# Side-chain substitutions in a minibinder against an EfeO-type cupredoxin-like domain

This site on the EfeO-type cupredoxin-like domain-containing protein posed a mixed chemical problem. Loops rich in glycine and proline offered few side chains to grip, while nearby hydrophobic groups lay among charges that are costly to bury.

Target sequence: MAARVTRRAALAAVLALAAGTAWSQSLATYAVVIKNGRIEPARLEVPAGVKIKLTIKNEGPGPAEFENLDLRVEKVLGPGASSFVVIHPLRPGSYKFFDEFHPEHSEMLIVAK

Starting binder, 71 residues: QVREKPYPGRIPFDNDRELRILISYFQEQIRKNRLTEYEILFLRRFFRQYPENADAQELKREFDAYMRRNQ

Modelled complex:
């Protein structure tokens, strides 16, 4: 389980970083996986000042609600669903995201630099 | 006592299939008598936003019965 989540996060990071020049000016895209309220990666560094895309897979077993209210980001996913959010350019800083169905142990930190 | 979001908005679903899958999940949790506090809070918000959806209203009847027996 952790290895598959790591592979998905590594693939997204590789695609965003390694493939950046191949597509040229592509939207920076990062993979997020939620399983039973645990969000991987727990910490994600992104460029500040540019739009980014997060792809989100909910591996279940229940629903997930990936959320940061201050940024007006919210996506509800049923068991097994995949979707995405696009986040407007962030000022440098740290932004906490949660799975609202598991707020006590689902914190993910996005750091914009 | 309601957890209100700082912005009024409809709970976003990508399509009707995802909505039906979610409803089926909650029906099963109700049958198993296993709603969590967070699921209860979500469902109250969900029912307000889907007042005319037949499947959501059926789920609401089951939810109301669940809440009565789990008082």
């Amino acid at each position: 389980m952790a290895a598959r989540v790591t592979r998905r996060a590594a693939l997204a990071a590789v695609l965003a970083l390694a493939a950046g020049t191949a597509w040229s000016q592509s939207l920076a895209t990062y993979a997020v996986v939620i399983k039973n309220g645990r969000i991987e990666p727990a910490r994600l560094e992104v460029p500040a000042g540019v739009k980014i895309k997060l792809t989100i897979k909910n591996e279940g077993p229940g629903p997930a609600e990936f959320e940061n209210l201050d940024l007006r980001v919210e996506k509800v996913l049923g068991p097994g669903a995949s979707s995405f959010v696009v986040i407007h350019p962030l000022r440098p800083g740290s932004y906490k995201f949660f799975d609202e169905f598991h707020p006590e142990h689902s914190e993910m930190l996005i750091v914009a630099k | 006592q309601v957890r209100e979001k700082p912005y009024p908005g409809r709970i976003p679903f990508d399509n009707d299939r995802e909505l039906r899958i979610l409803i089926s999940y909650f029906q099963e949790q109700i049958r198993k008598n296993r709603l969590t506090e967070y699921e209860i809070l979500f469902l109250r918000r969900f029912f307000r936003q889907y007042p005319e959806n037949a499947d959501a209203q059926e789920l609401k009847r089951e939810f109301d019965a669940y809440m009565r027996r789990n008082q």

All structures and effects on binding were computed, and none has been tested by experiment. Each variant was built on the best design so far, called the template, and compared with it.

## Y25W

Binder Y25, in helix 1, lay against target G62, P63 and P79. The predicted effect of Y25W on binding was favorable. Tryptophan kept those contacts, reached target P61 and hydrogen-bonded to its backbone. The broader ring probably suited this proline-rich surface. The variant became the template.

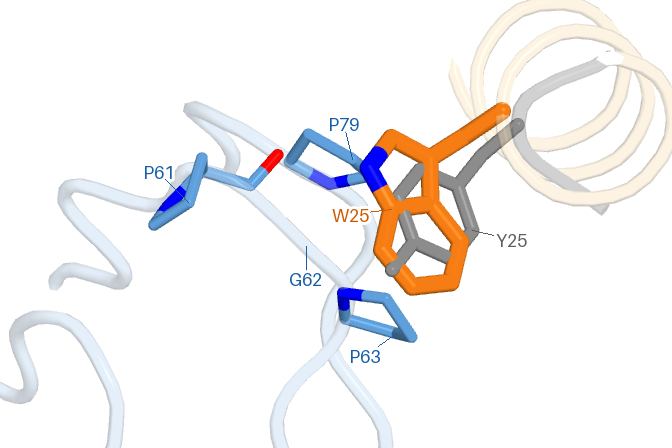
Y25W beside target P61, G62, P63 and P79, with the old side chain gray, the new one orange and target residues blue. Throughout, dashed lines are the polar contacts of just the one model drawn; the text goes by what most predictions agree on, which may be fewer bonds.

## W25Y/F26M

In helix 1, binder W25 covered the target's prolines and F26 touched target P63. For this variant, predicted affinity fell sharply. M26 met target F101 instead, and Y25 gave up target P61. Undoing the tryptophan probably contributed, although methionine's share was not isolated.

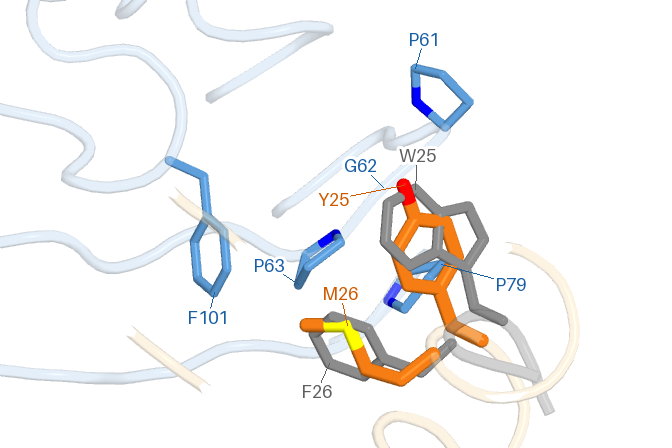
W25Y/F26M with target P61, G62, P63, P79 and F101.

## E39L

Binder E39, in helix 2, rested against target F101. The computed verdict on E39L was a greatly impaired binder. Leucine still touched F101, but binder W25 lost its hold on target P61, suggesting an indirect cost elsewhere in the interface.

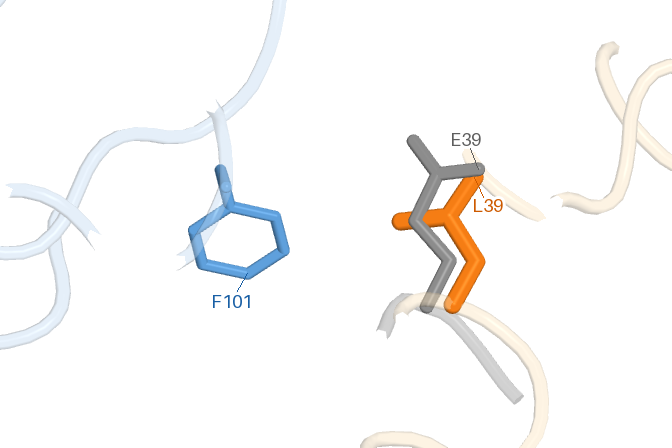
E39L beside target F101.

## F13S/E18A/L22I

Binder loop residue F13 touched target V76. In helix 1, E18 contacted target G78 and A81, and L22 met target P63 and P79. The modelled effect of the three substitutions was strongly detrimental. S13 and A18 made no lasting contact, and I22 touched only target G78. Trimming several contacting side chains probably left too little surface covered.

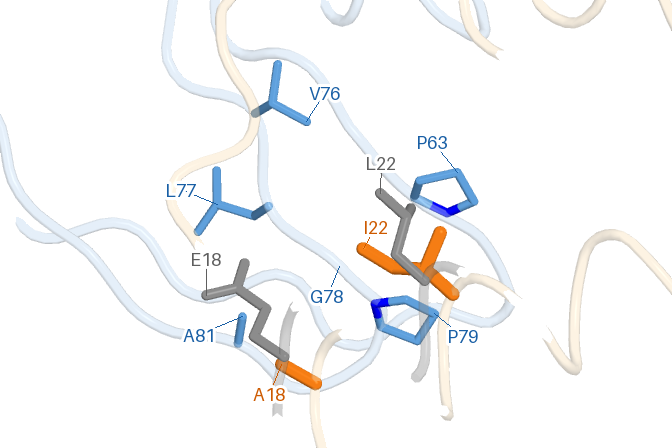
L22I and E18A with target P63, G78, P79 and A81.

## E18F

Binder E18 hydrogen-bonded to the backbone of target G78 and touched A81. With E18F, predicted affinity fell. The ring lay against target G80 and A81 but could not supply that hydrogen bond, a plausible cost in this template.

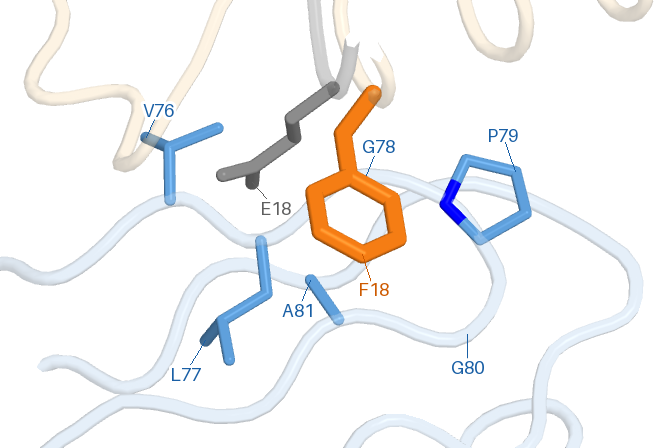
E18F along target V76 through A81.

## F42Y/R45W

In helix 2, binder F42 contacted target V76 and F101, while R45 formed salt bridges with target E65 and E74. The predicted verdict was an impaired binder. Y42 kept both hydrophobic partners, W45 found no stable contact, and the binder shifted. Losing the charge pairing was a likely cause, though neither substitution was tried alone.

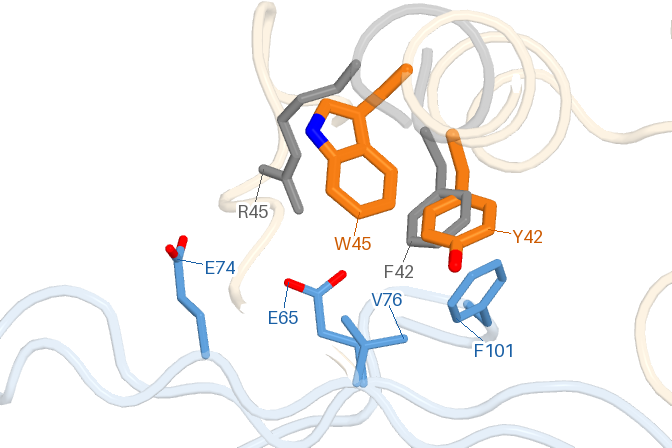
F42Y/R45W with target E65, E74, V76 and F101.

## D14H/L22H

Binder loop residue D14 had no regular partner, whereas L22 sat against target P63 and P79. The predicted effect was strongly detrimental. H14 stayed unengaged, and H22 traded both prolines for packing and a backbone hydrogen bond at target G78. That polar contact apparently did not replace leucine's nonpolar fit.

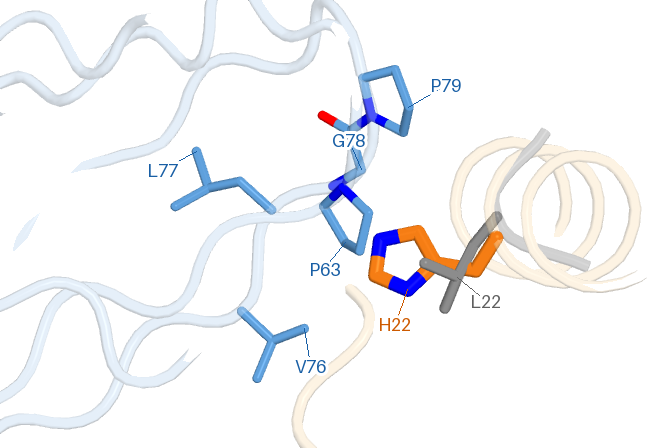
L22H with target P63, G78 and P79.

## I21R/E52R

Binder I21, in helix 1, touched target P79, and loop residue E52 had no lasting target contact. For this variant, predicted affinity rose. R21 stayed on P79 and added a hydrogen bond to its backbone, while R52 remained unengaged. Either that bond or added positive charge toward an acidic site may have helped. Both substitutions entered the template.

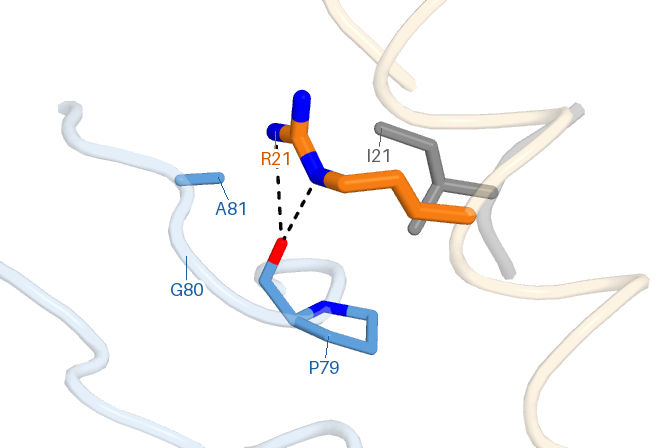
I21R beside target P79, G80 and A81.

## F42M

Binder F42 spanned target V76 and F101. The computed verdict on F42M was a greatly impaired binder. Methionine retained only F101, and binder E18 and F26 lost contacts too. With these neighbors, the flexible chain probably filled the space less well than the ring.

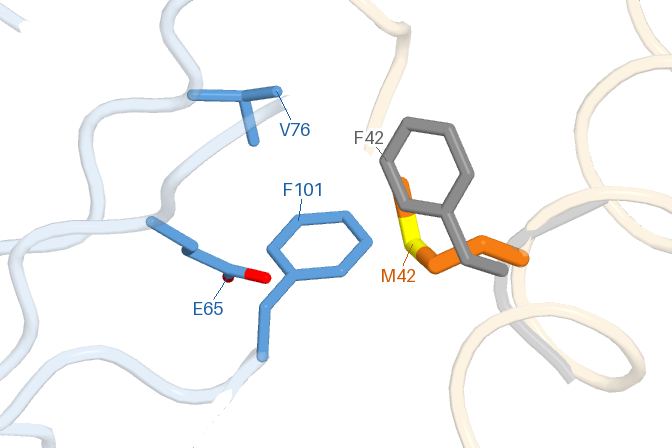
F42M with target E65, V76 and F101.

## I11F/P12E/F42M

In the binder's loop, I11 touched target V76 and P12 only grazed it, while F42 in helix 2 met target V76 and F101. The predicted effect was favorable, and all three substitutions joined the template.

F11 and M42 each contacted both V76 and F101. E12 formed a salt bridge with target K75, hydrogen-bonded to target S83 and lay against target L77, while its backbone paired with those of V76 and G78. Since F42M alone had been harmful, the loop changes apparently compensated for it or gave methionine a better setting.

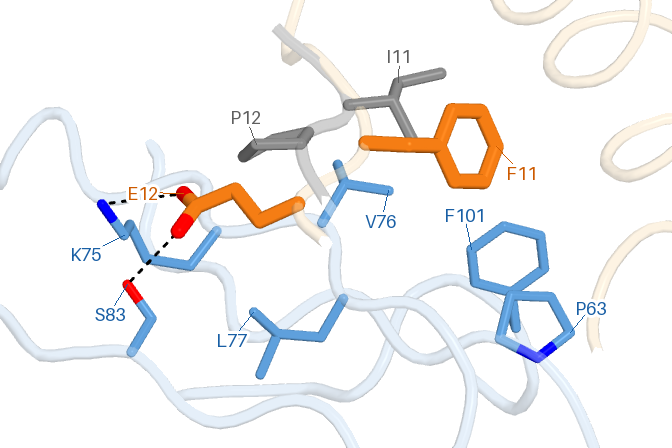
P12E and I11F with target K75, V76, L77, S83 and F101, the old binder laid onto the new pose.

## Y38H

Binder Y38, in helix 2, hydrogen-bonded to target E65 and touched E100 and F101. With Y38H, predicted affinity fell steeply. Histidine bonded to the E100 backbone instead, the binder moved, and its E12 lost the salt bridge to target K75. The shorter side chain probably could not reach E65.

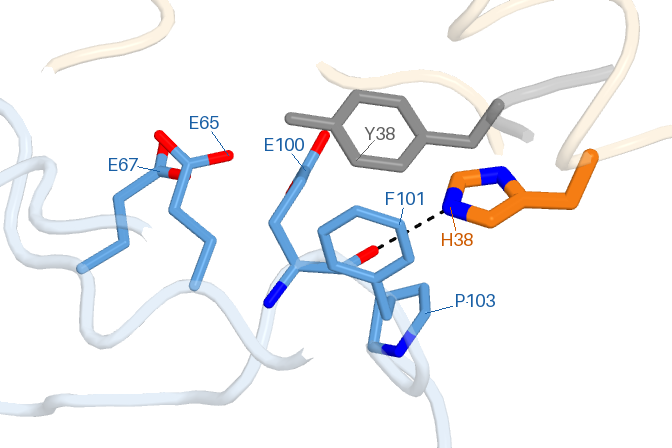
Y38H with target E65, E100, F101 and P103.

## R21I/Y38R

Binder R21 rested on target P79, and Y38 linked target E65, E100 and F101. The predicted verdict was a severely impaired binder. I21 only brushed the target. R38 paired with E100, but the binder shifted and its E12 lost several contacts, which may have outweighed the new salt bridge.

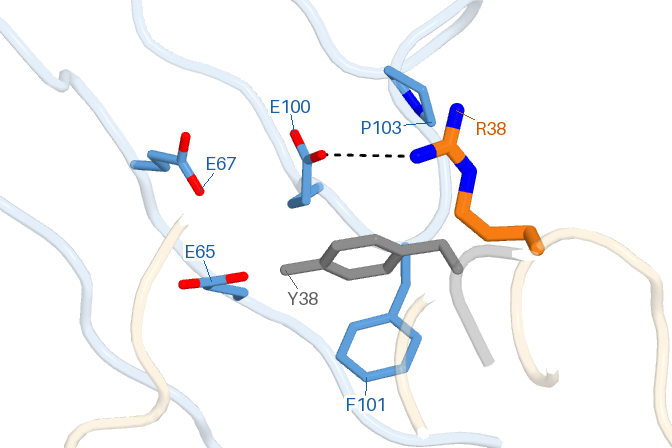
Y38R with target E65, E100, F101 and P103.

## F13Y

Binder F13 lay against target G78 in this template. The modelled effect of F13Y was strongly detrimental. Tyrosine left G78 and only skimmed target A81, which binder D14 no longer touched. The added hydroxyl may have been hard to accommodate so near the target backbone.

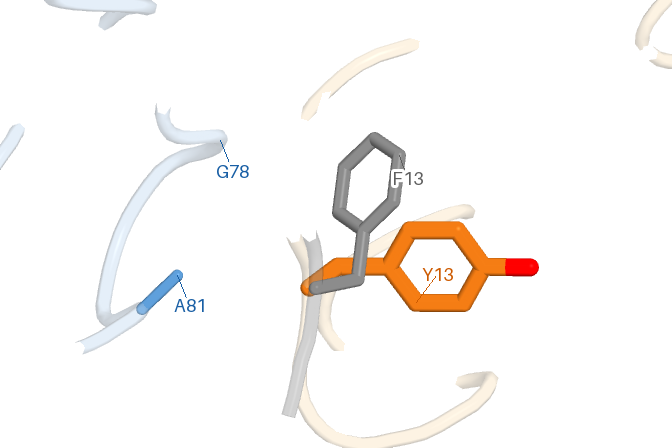
F13Y beside target G78 and A81.

## R3E/L22F/Y38F

Binder R3, in the N-terminal loop, grazed target L69. L22 touched target P63 and P79, and Y38 bonded to target E65. Predicted affinity fell sharply. No reliable bound arrangement emerged, so contacts could not explain the result or single out a substitution.

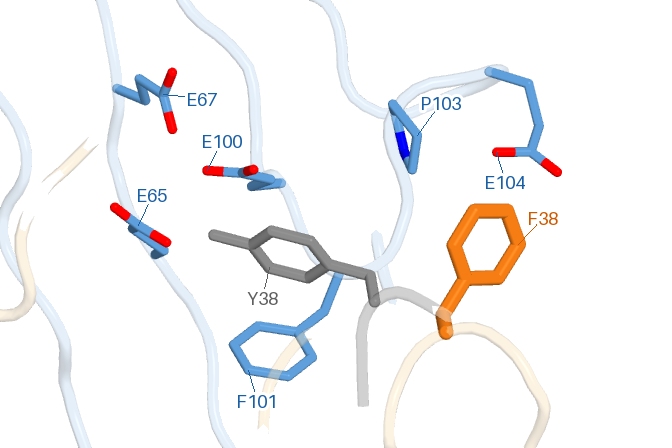
Y38F with target E65, E100 and F101.

## P6V/M42W

Binder loop residue P6 had no persistent contact, while M42 met target V76 and F101. The computed verdict was a greatly impaired binder. W42 kept both partners and hydrogen-bonded to target E65, but the pose changed and binder F11 lost F101. Tryptophan may have crowded the loop, or losing proline may have loosened it.

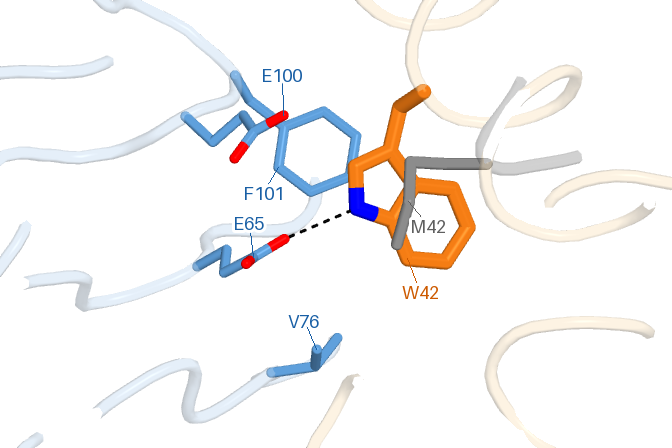
M42W with target E65, V76, E100 and F101.

## F11I/E12R

Binder F11 spanned target V76 and F101, and E12 engaged target K75 through G78 and S83. The predicted effect was strongly detrimental. In a shifted pose, I11 touched only V76 and R12 kept only the backbone bond to it. Removing the ring and reversing the charge near K75 were both plausible costs.

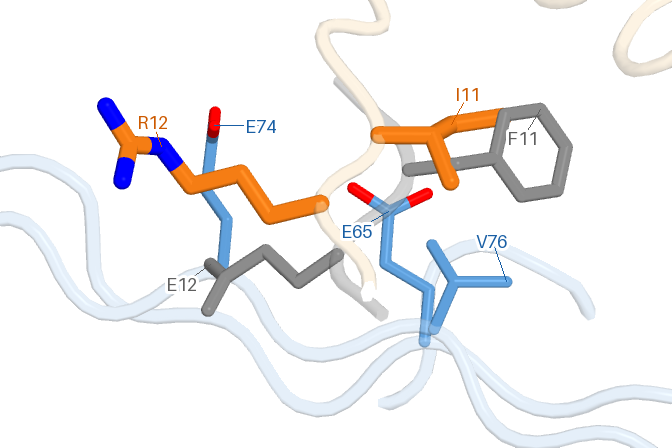
E12R and F11I with target E65, E74 and V76, the old binder laid onto the new pose.

## P6L

Binder P6 had no regular partner on the target. With P6L, predicted affinity fell steeply. Leucine had none either, yet the binder moved, separating its F11 from target F101 and its E12 from target K75. Proline's rigidity may have helped position the loop.

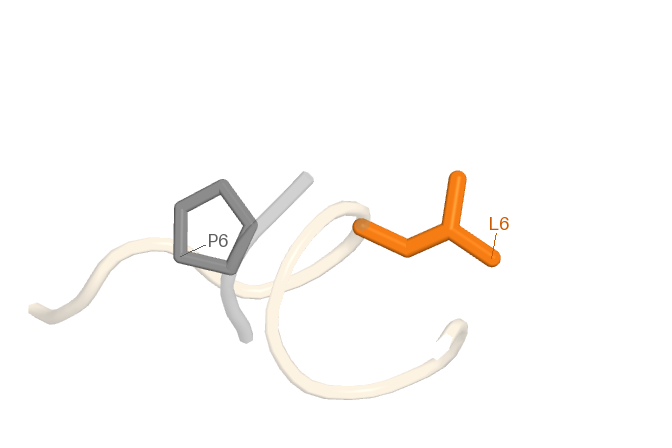
P6L with the old binder laid onto the new pose and no target residue close enough to draw.

## R21M/E39N/R45T

Binder R21 touched target P79, E39 touched target F101, and R45 paired with target E74. The predicted verdict was a severely impaired binder. M21 stayed on P79, but N39 and T45 disengaged. Weaker anchoring of helix 2 was a likely reason, though the individual effects were not separated.

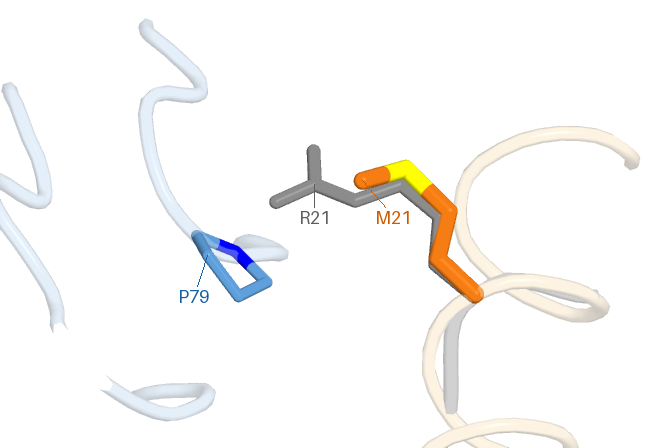
R21M beside target P79, the old binder laid onto the new pose.

## I11F/P12E/I21R/Y25W/F42M/E52R

The best design carried these six substitutions. It was predicted to bind far better than the starting binder, with a confidently modelled interface.

Final sequence: QVREKPYPGRFEFDNDRELRRLISWFQEQIRKNRLTEYEILMLRRFFRQYPRNADAQELKREFDAYMRRNQ

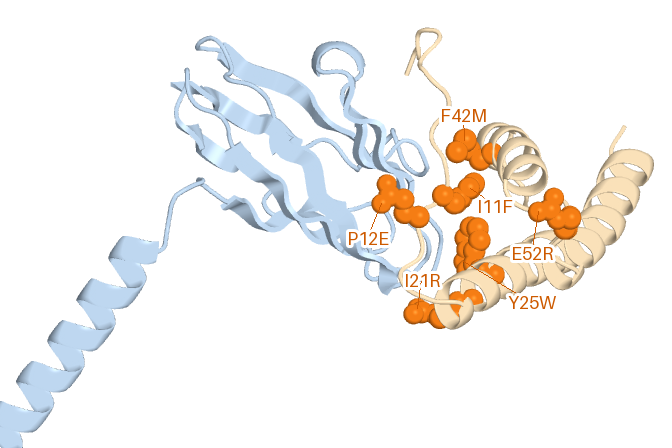
The whole final complex, with the target pale blue, the binder pale orange and side chains that differ from the start as orange spheres.

The predictions favored a binder loop paired with the target backbone at V76 and G78, carrying an acidic residue at position 12 for target K75 and S83, flanked by phenylalanines. Target V76 and F101 were best covered by binder F11 and M42, although methionine was acceptable only alongside the loop substitutions.

In binder helix 1, the models preferred tryptophan at 25 and leucine at 22 against the target's prolines, with glutamate at 18 and arginine at 21, the latter introduced together with R52. In helix 2, they favored tyrosine at 38 for target E65, glutamate at 39 beside target F101, and arginine at 45 for target E74.

The predictions argued against replacing binder P6, adding a hydroxyl at 13, or making 18 or 39 hydrophobic. Variants with a positive charge at 12 or a larger ring at 42 also fared poorly, though each carried another substitution. New polar contacts did not rescue any variant that loosened the binder loop's hold around position 12.